Mutating a minibinder against a bacterial TetR family regulator

The target is a bacterial transcriptional regulator of the TetR family.

Target sequence: MVSEASATDARQVRTRAKLLRAMLTLLEQGPFDGITVRALATEAGIGYATFFRHYPSKEALLDDLAAGEIAGLLGEAMPLFSAENTGRACVALFEFISRRKALWRALLTGGAAPLLREQFVGQARRLAARFATPDTATCPIDLRFTFATSATIEIIGWWLRQPEELPKETIAGILDRLVITPTVAER

Starting minibinder sequence: SISLFELQEKMDDEQQVLARDLMTVFFQNPDDHELFLKAFKKLMKKLSPELRKKFHKFMASFLKGINPELQKAVKKIYEKDFKGLD

Modelled complex:
Amino acid sequence: MVSEASATDARQVRTRAKLLRAMLTLLEQGPFDGITVRALATEAGIGYATFFRHYPSKEALLDDLAAGEIAGLLGEAMPLFSAENTGRACVALFEFISRRKALWRALLTGGAAPLLREQFVGQARRLAARFATPDTATCPIDLRFTFATSATIEIIGWWLRQPEELPKETIAGILDRLVITPTVAER
Amino acid sequence: SISLFELQEKMDDEQQVLARDLMTVFFQNPDDHELFLKAFKKLMKKLSPELRKKFHKFMASFLKGINPELQKAVKKIYEKDFKGLD
């Protein structure tokens, strides 16, 4: 028997899904600064007042979207760090970014980028603290994760700002040579 | 091995939000195992039998070497509470 609380929870989750999708759609069409709450509510097929039951602002919706997308990226990336072939792992990372370029451009090159970069580094550092490898003779594991994450974000941001984008394989090779291979080898 | 992206492509909108919430909980609150397992059970209840099997395997693989306690709990919850329903 489905309780009224359970049905209400499902309804609220579906409304969040609509708002998250609406933000993704509008970010494909133009910059975040030009997106209004009214446009988001219209795109989501909900009332203007209903938006504010879920989020106090469009910035709060973007933060929620970004947190989930960052967690997804890290979820995809973490198995790659343990892979024998870091080159292929870096290509897969840029394929993931490429599927949602407008989103990642907004997150990594816009006015909120420093805060989102801090969120990335914070999540990666918390993950590093969970590794069961205590042999950090010359480089603390948290420093390696912080450096690798920060440098990767900078390379992605630089790539997304180029007038003509380098091929995914080219920029992935640069990331691997400059950041990932040295980071893995540091052990 | 199956990626999180491949799994999410097979999910409906509600399931995708629950999956993203689970991963967000993991990365933002890594020491709160109770919160993670609550979110995990909530998603598993909504997944089809096929997706339950695949997603718990993804999660167990993802947690390998990262959080052995949570990996064990994910496997145990699937075996105890969900495998028989598949």

All structures and outcomes here are computed from models of the binding interface, and none is measured.

The first mutant carries R20Y in the binder's second helix, and the computed result is weaker binding than the starting design, which serves as the baseline. The arginine forms a salt bridge with target D64, hydrogen bonds to its backbone and rests against target L20 and G68, although it lies near the target's positive R16. Tyrosine instead lies along target G68, E69 and G72 and hydrogen bonds to E69. These contacts may not repay the lost charge pair, and the replacement is dropped.

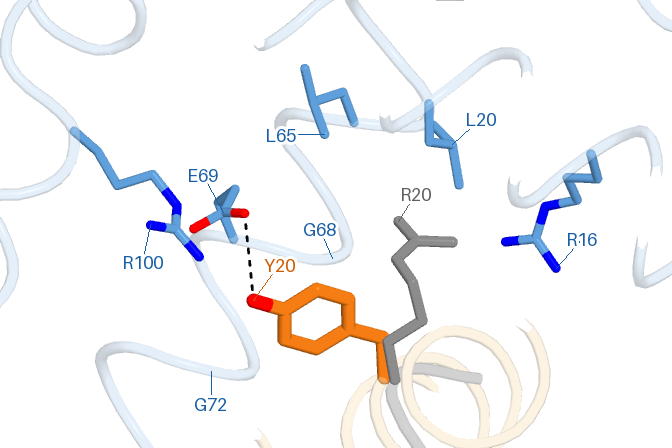
R20Y near target R16, G68, E69 and G72, with the old side chain in gray, the new one in orange and target residues in blue. In every panel, a dashed line is a polar contact in that particular model; the text goes by what most predictions agree on, which may be fewer bonds.

The next mutant combines R20Y with F5L in the first helix, and according to the prediction it holds the target about as well as the baseline. Leucine keeps the phenylalanine's backbone hydrogen bond to target E76 and its contact with target R99, while the tyrosine sits as before. Binder K42 also gains a salt bridge with target D9. Since R20Y alone does worse, F5L seems to offset its cost, but the pair is not kept.

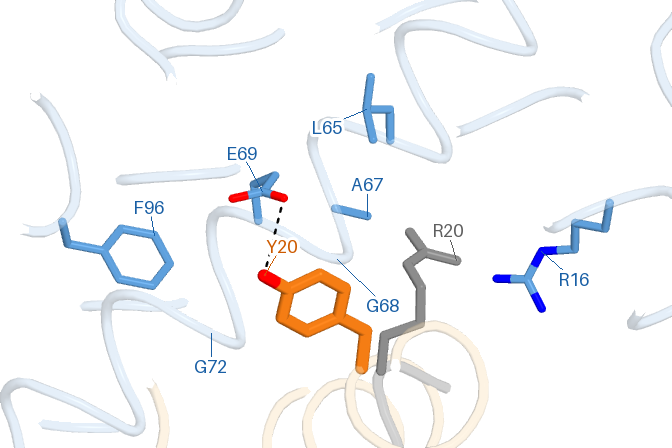
R20Y in the double mutant, with target R16, G68, E69 and G72.

Against the target, the V25A mutant is predicted to perform on par with the baseline. Neither valine nor alanine at this second-helix position touches the target consistently, which probably explains why trimming the side chain matters little. The valine stays.

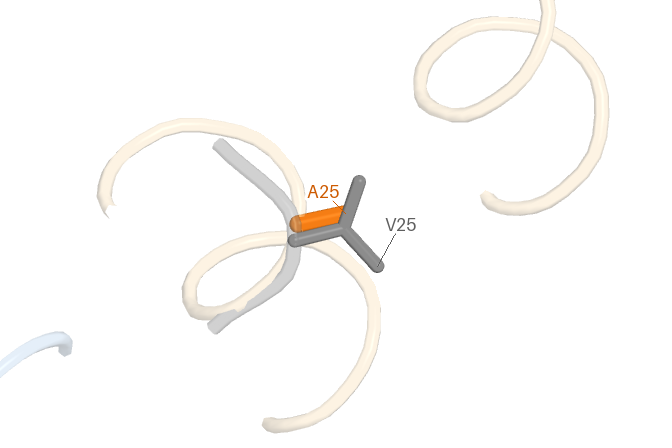
V25A, with no target residue near enough to be drawn.

If F5H and I66S are made together, the baseline is expected to be roughly matched as a binder. Histidine preserves the contacts with target E76 and R99 and adds a hydrogen bond to R99. In the fourth helix, binder I66 only grazes target R130 and F131, and serine likewise only brushes target M78 and R130. The replacements could each be neutral or could cancel, and neither is carried forward.

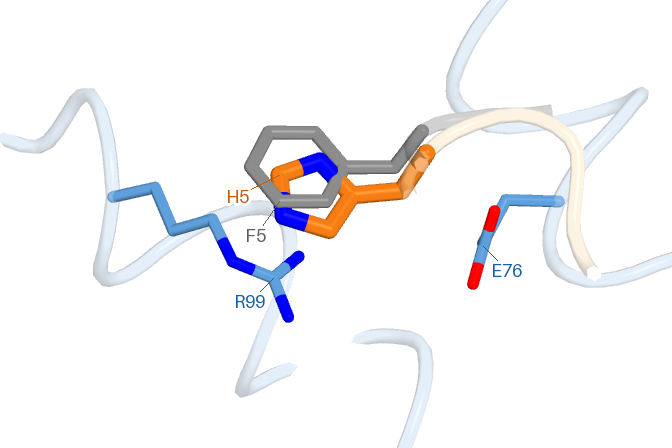
F5H beside target E76 and R99.

Grafting F5Q and D21A onto the baseline greatly loosens its predicted grip. The mutant cannot be placed reliably on the target, so there are no new contacts to read. In the baseline, binder F5 leans on target R99, and binder D21 in the second helix forms a salt bridge with target R16. Alanine cannot supply that charge, which is a plausible cause, but the effects of the two replacements cannot be separated. Both are discarded.

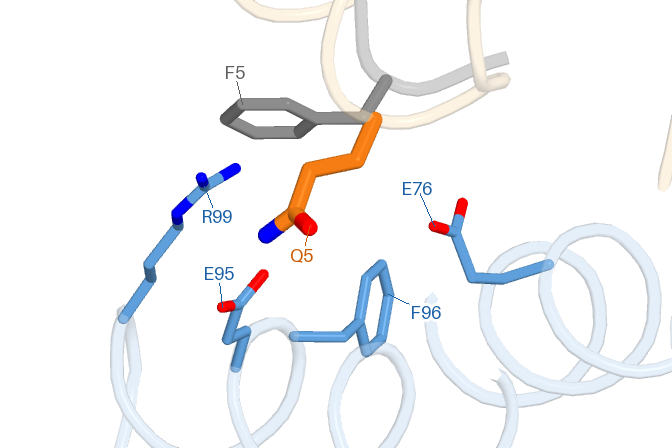
F5Q with target E76, E95, F96 and R99.

For Q8L, in the first helix, the computed outcome is tighter binding. Neither glutamine nor leucine makes a lasting contact with the target here, so the gain has no direct explanation. Elsewhere, binder F5 gains packing against target E76, and binder E14 against target R14. Binder R20 forms a salt bridge with target E69 and leaves both target L20 and the repulsive R16. Leucine favors helices and may subtly change how the binder sits. This mutant becomes the baseline.

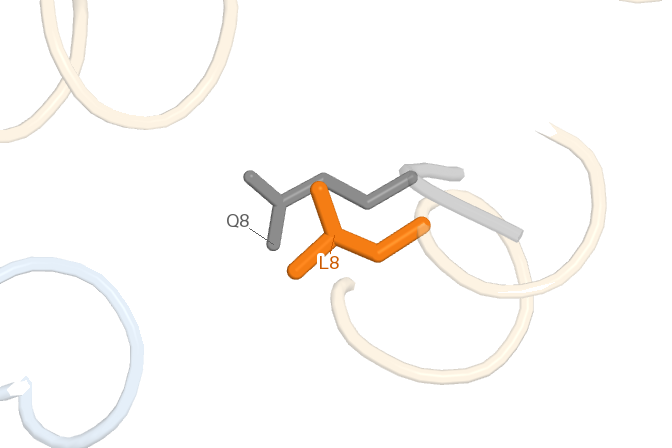
Q8L, with no target residue within drawing range.

According to the prediction, L4F with K80E makes the binder no better or worse at holding the target. In the first helix, binder L4 covers target G72 and G75. Phenylalanine keeps the G72 contact and the backbone hydrogen bond to target E76, but loses G75 despite its greater size. The charge reversal at position 80, in the fifth helix, involves no regular contact with the target. The baseline is unchanged.

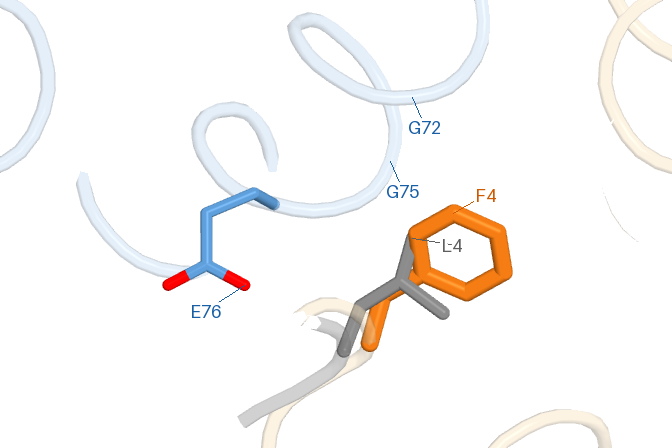
L4F beside target G72, G75 and E76.

The S3N mutant is modelled as performing worse against the target than the baseline. Serine, in the loop before the binder's first helix, hardly reaches target E76, whereas asparagine packs against it and forms a hydrogen bond. Meanwhile binder F5 loses its own packing on E76, so the new contact may come at the expense of a more useful one. The serine is retained.

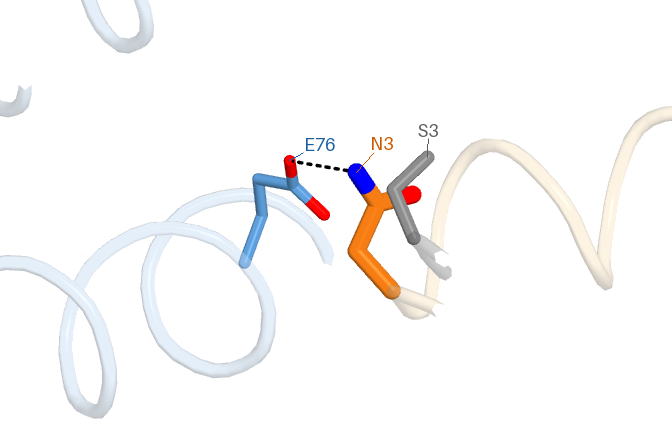
S3N next to target E76.

If F58L is made in the fourth helix, the baseline is expected to remain the better binder by far. The phenylalanine only skims target G75, and leucine makes no persistent contact, a difference too small to explain the result. However, binder D31 loses its salt bridge with target R130, and binder F62 loses contact with target P79. The ring may therefore support the binder's own structure, holding other residues in place. F58 stays.

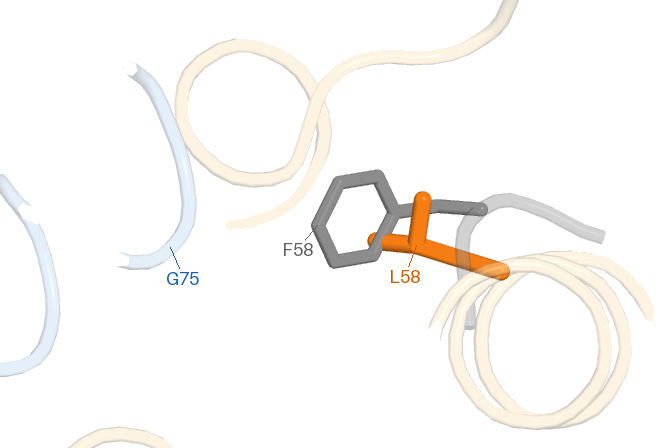
F58L near target G75.

Grafting F5L and I66F onto the baseline improves its predicted grip. Binder F5 lies against target G72, L73, E76 and F96, while leucine contacts target F96 and R99 and makes a backbone hydrogen bond to E76. At binder position 66, phenylalanine keeps the isoleucine's contacts with target M78 and F131 and also reaches L127, although binder F62 gives up M78. A larger ring plausibly suits this hydrophobic patch, but neither replacement is tested alone on this baseline, so the credit belongs to the pair. Both join Q8L in the new baseline.

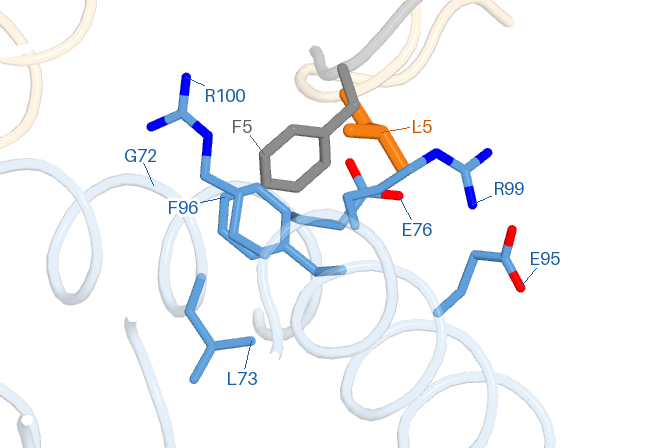
F5L among target G72, L73, E76, F96 and R99.

The computation for F62S, in the fourth helix, gives much weaker binding. The phenylalanine covers target G75 and P79, whereas serine makes only glancing contact with target M78. Glycine has no side chain and leaves a shallow surface that a ring can cover, and a small polar residue probably leaves it bare. Binder Q16 also loses its hydrogen bond to target R100. The replacement is rejected.

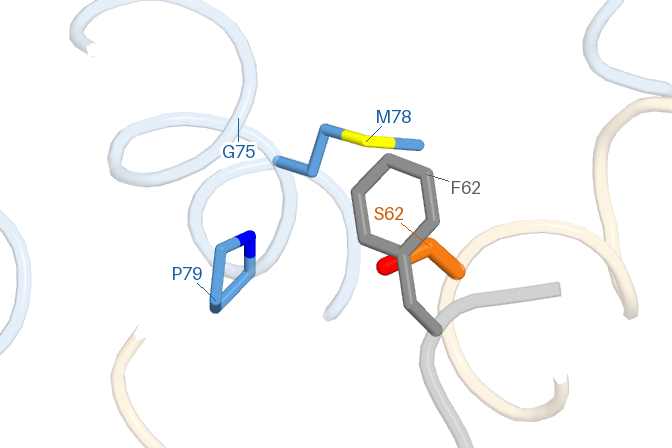
F62S with target G75, M78 and P79.

By the prediction, E14Q in the second helix leaves the binder about equally able to hold the target. Glutamate and glutamine both rest against target V13 and R14. Despite the nearby arginine, this position seems to contribute more through shape than through negative charge. The baseline keeps its glutamate.

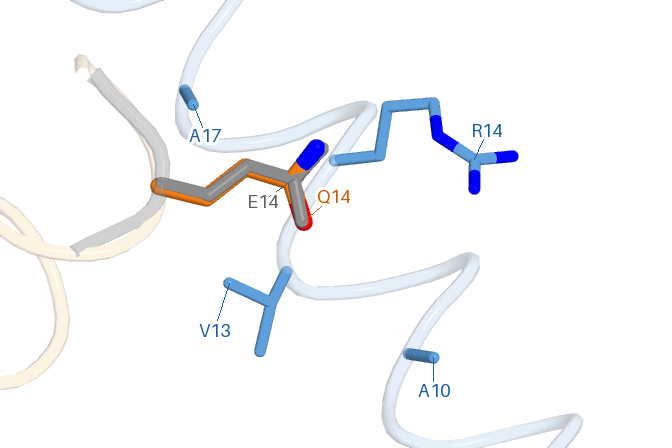
E14Q with target A10, V13, R14 and A17.

Against the target, the F62E mutant is predicted to perform far worse than the baseline. Glutamate only brushes target G75 and M78, and the ring's packing on G75 and P79 is gone. A charged group is costly to strip of water on a nonpolar surface, but uncharged serine also fares badly, so the shared cause is probably the loss of the large hydrophobic side chain. Binder F62 is retained.

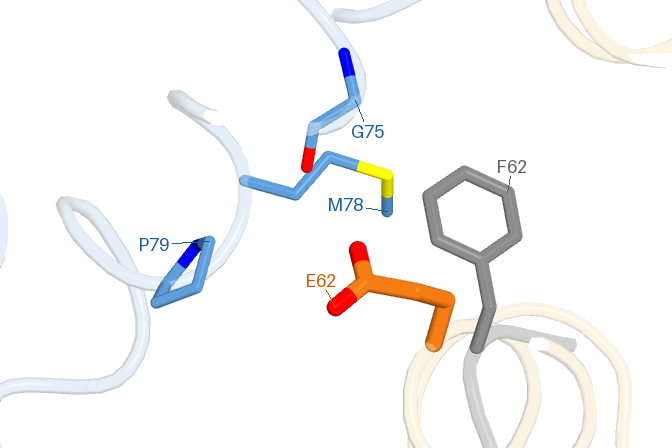
F62E with target G75, M78 and P79.

If L18P goes into the second helix, the baseline is predicted to be the better binder. The leucine sits against target V13, and proline loses that contact. Binder E14 also leaves V13, though binder V17 picks it up, and binder Q16 loses its hydrogen bond to target R100. Proline lacks the backbone amide hydrogen that a helix relies on, so it may disturb its neighbors as well. It is not kept.

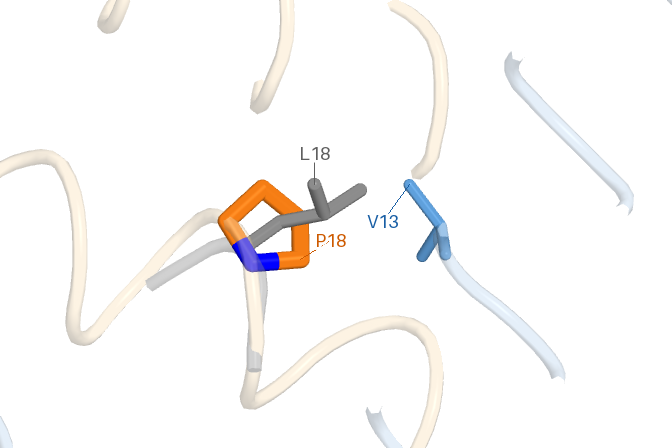
L18P beside target V13.

Grafting T24S onto the baseline leaves its modelled grip essentially unchanged. The threonine, in the second helix, hydrogen bonds to the backbone of target A67, while serine just grazes target A71. That bond apparently adds little, perhaps because water can substitute for it. The threonine remains.

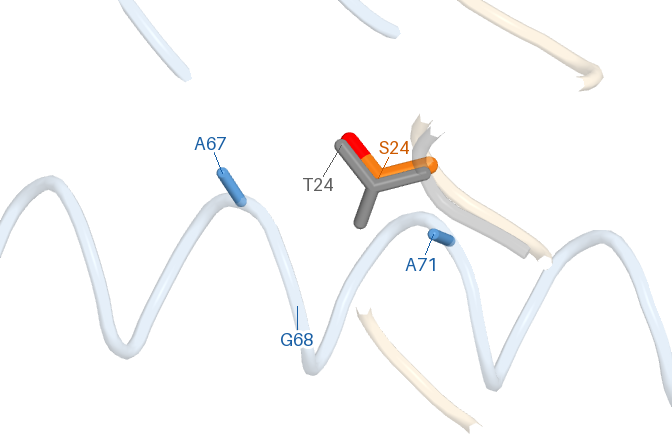
T24S with target A67, G68 and A71.

The best design overall carries F5L, Q8L and I66F. It is predicted to bind far better than the starting design, and its interface is modelled with confidence.

Final sequence: SISLLELLEKMDDEQQVLARDLMTVFFQNPDDHELFLKAFKKLMKKLSPELRKKFHKFMASFLKGFNPELQKAVKKIYEKDFKGLD

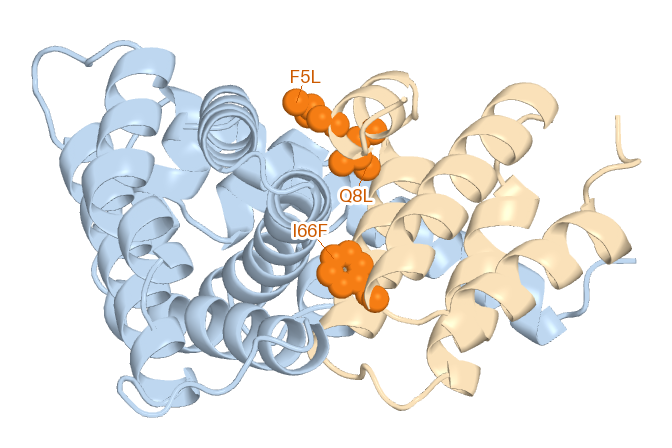
The whole final complex, with the target in pale blue, the binder in pale orange and the side chains that differ from the start as orange spheres.

The predictions favor a binder that covers the target's nonpolar surface with large hydrophobic side chains. The clearest case is binder F62 over target G75 and P79, with F58 apparently needed as support. Binder F66 meets target M78, L127 and F131, and the untested binder M23, F26 and F27 extend the cover across target A71, L74 and L127. In the first helix, leucine is favored at position 8 and, together with F66, at position 5. Both leucines touch target F96 in the final model, while binder L4 and L5 make backbone hydrogen bonds to target E76.

Around this surface, the favored design matches the target's charges: binder E9 with target R99, binder D13 with target R21, binder R20 with target E69, binder D21 with target R16 and binder D31 with target R130. Of these, only binder position 20 is tested alone, and there arginine does better than tyrosine. Binder positions 14, 24 and 25 tolerate the modest replacements tried. The predictions argue against serine or glutamate at binder position 62, shrinking F58 to leucine, proline at 18, asparagine at 3, and combining F5Q with D21A.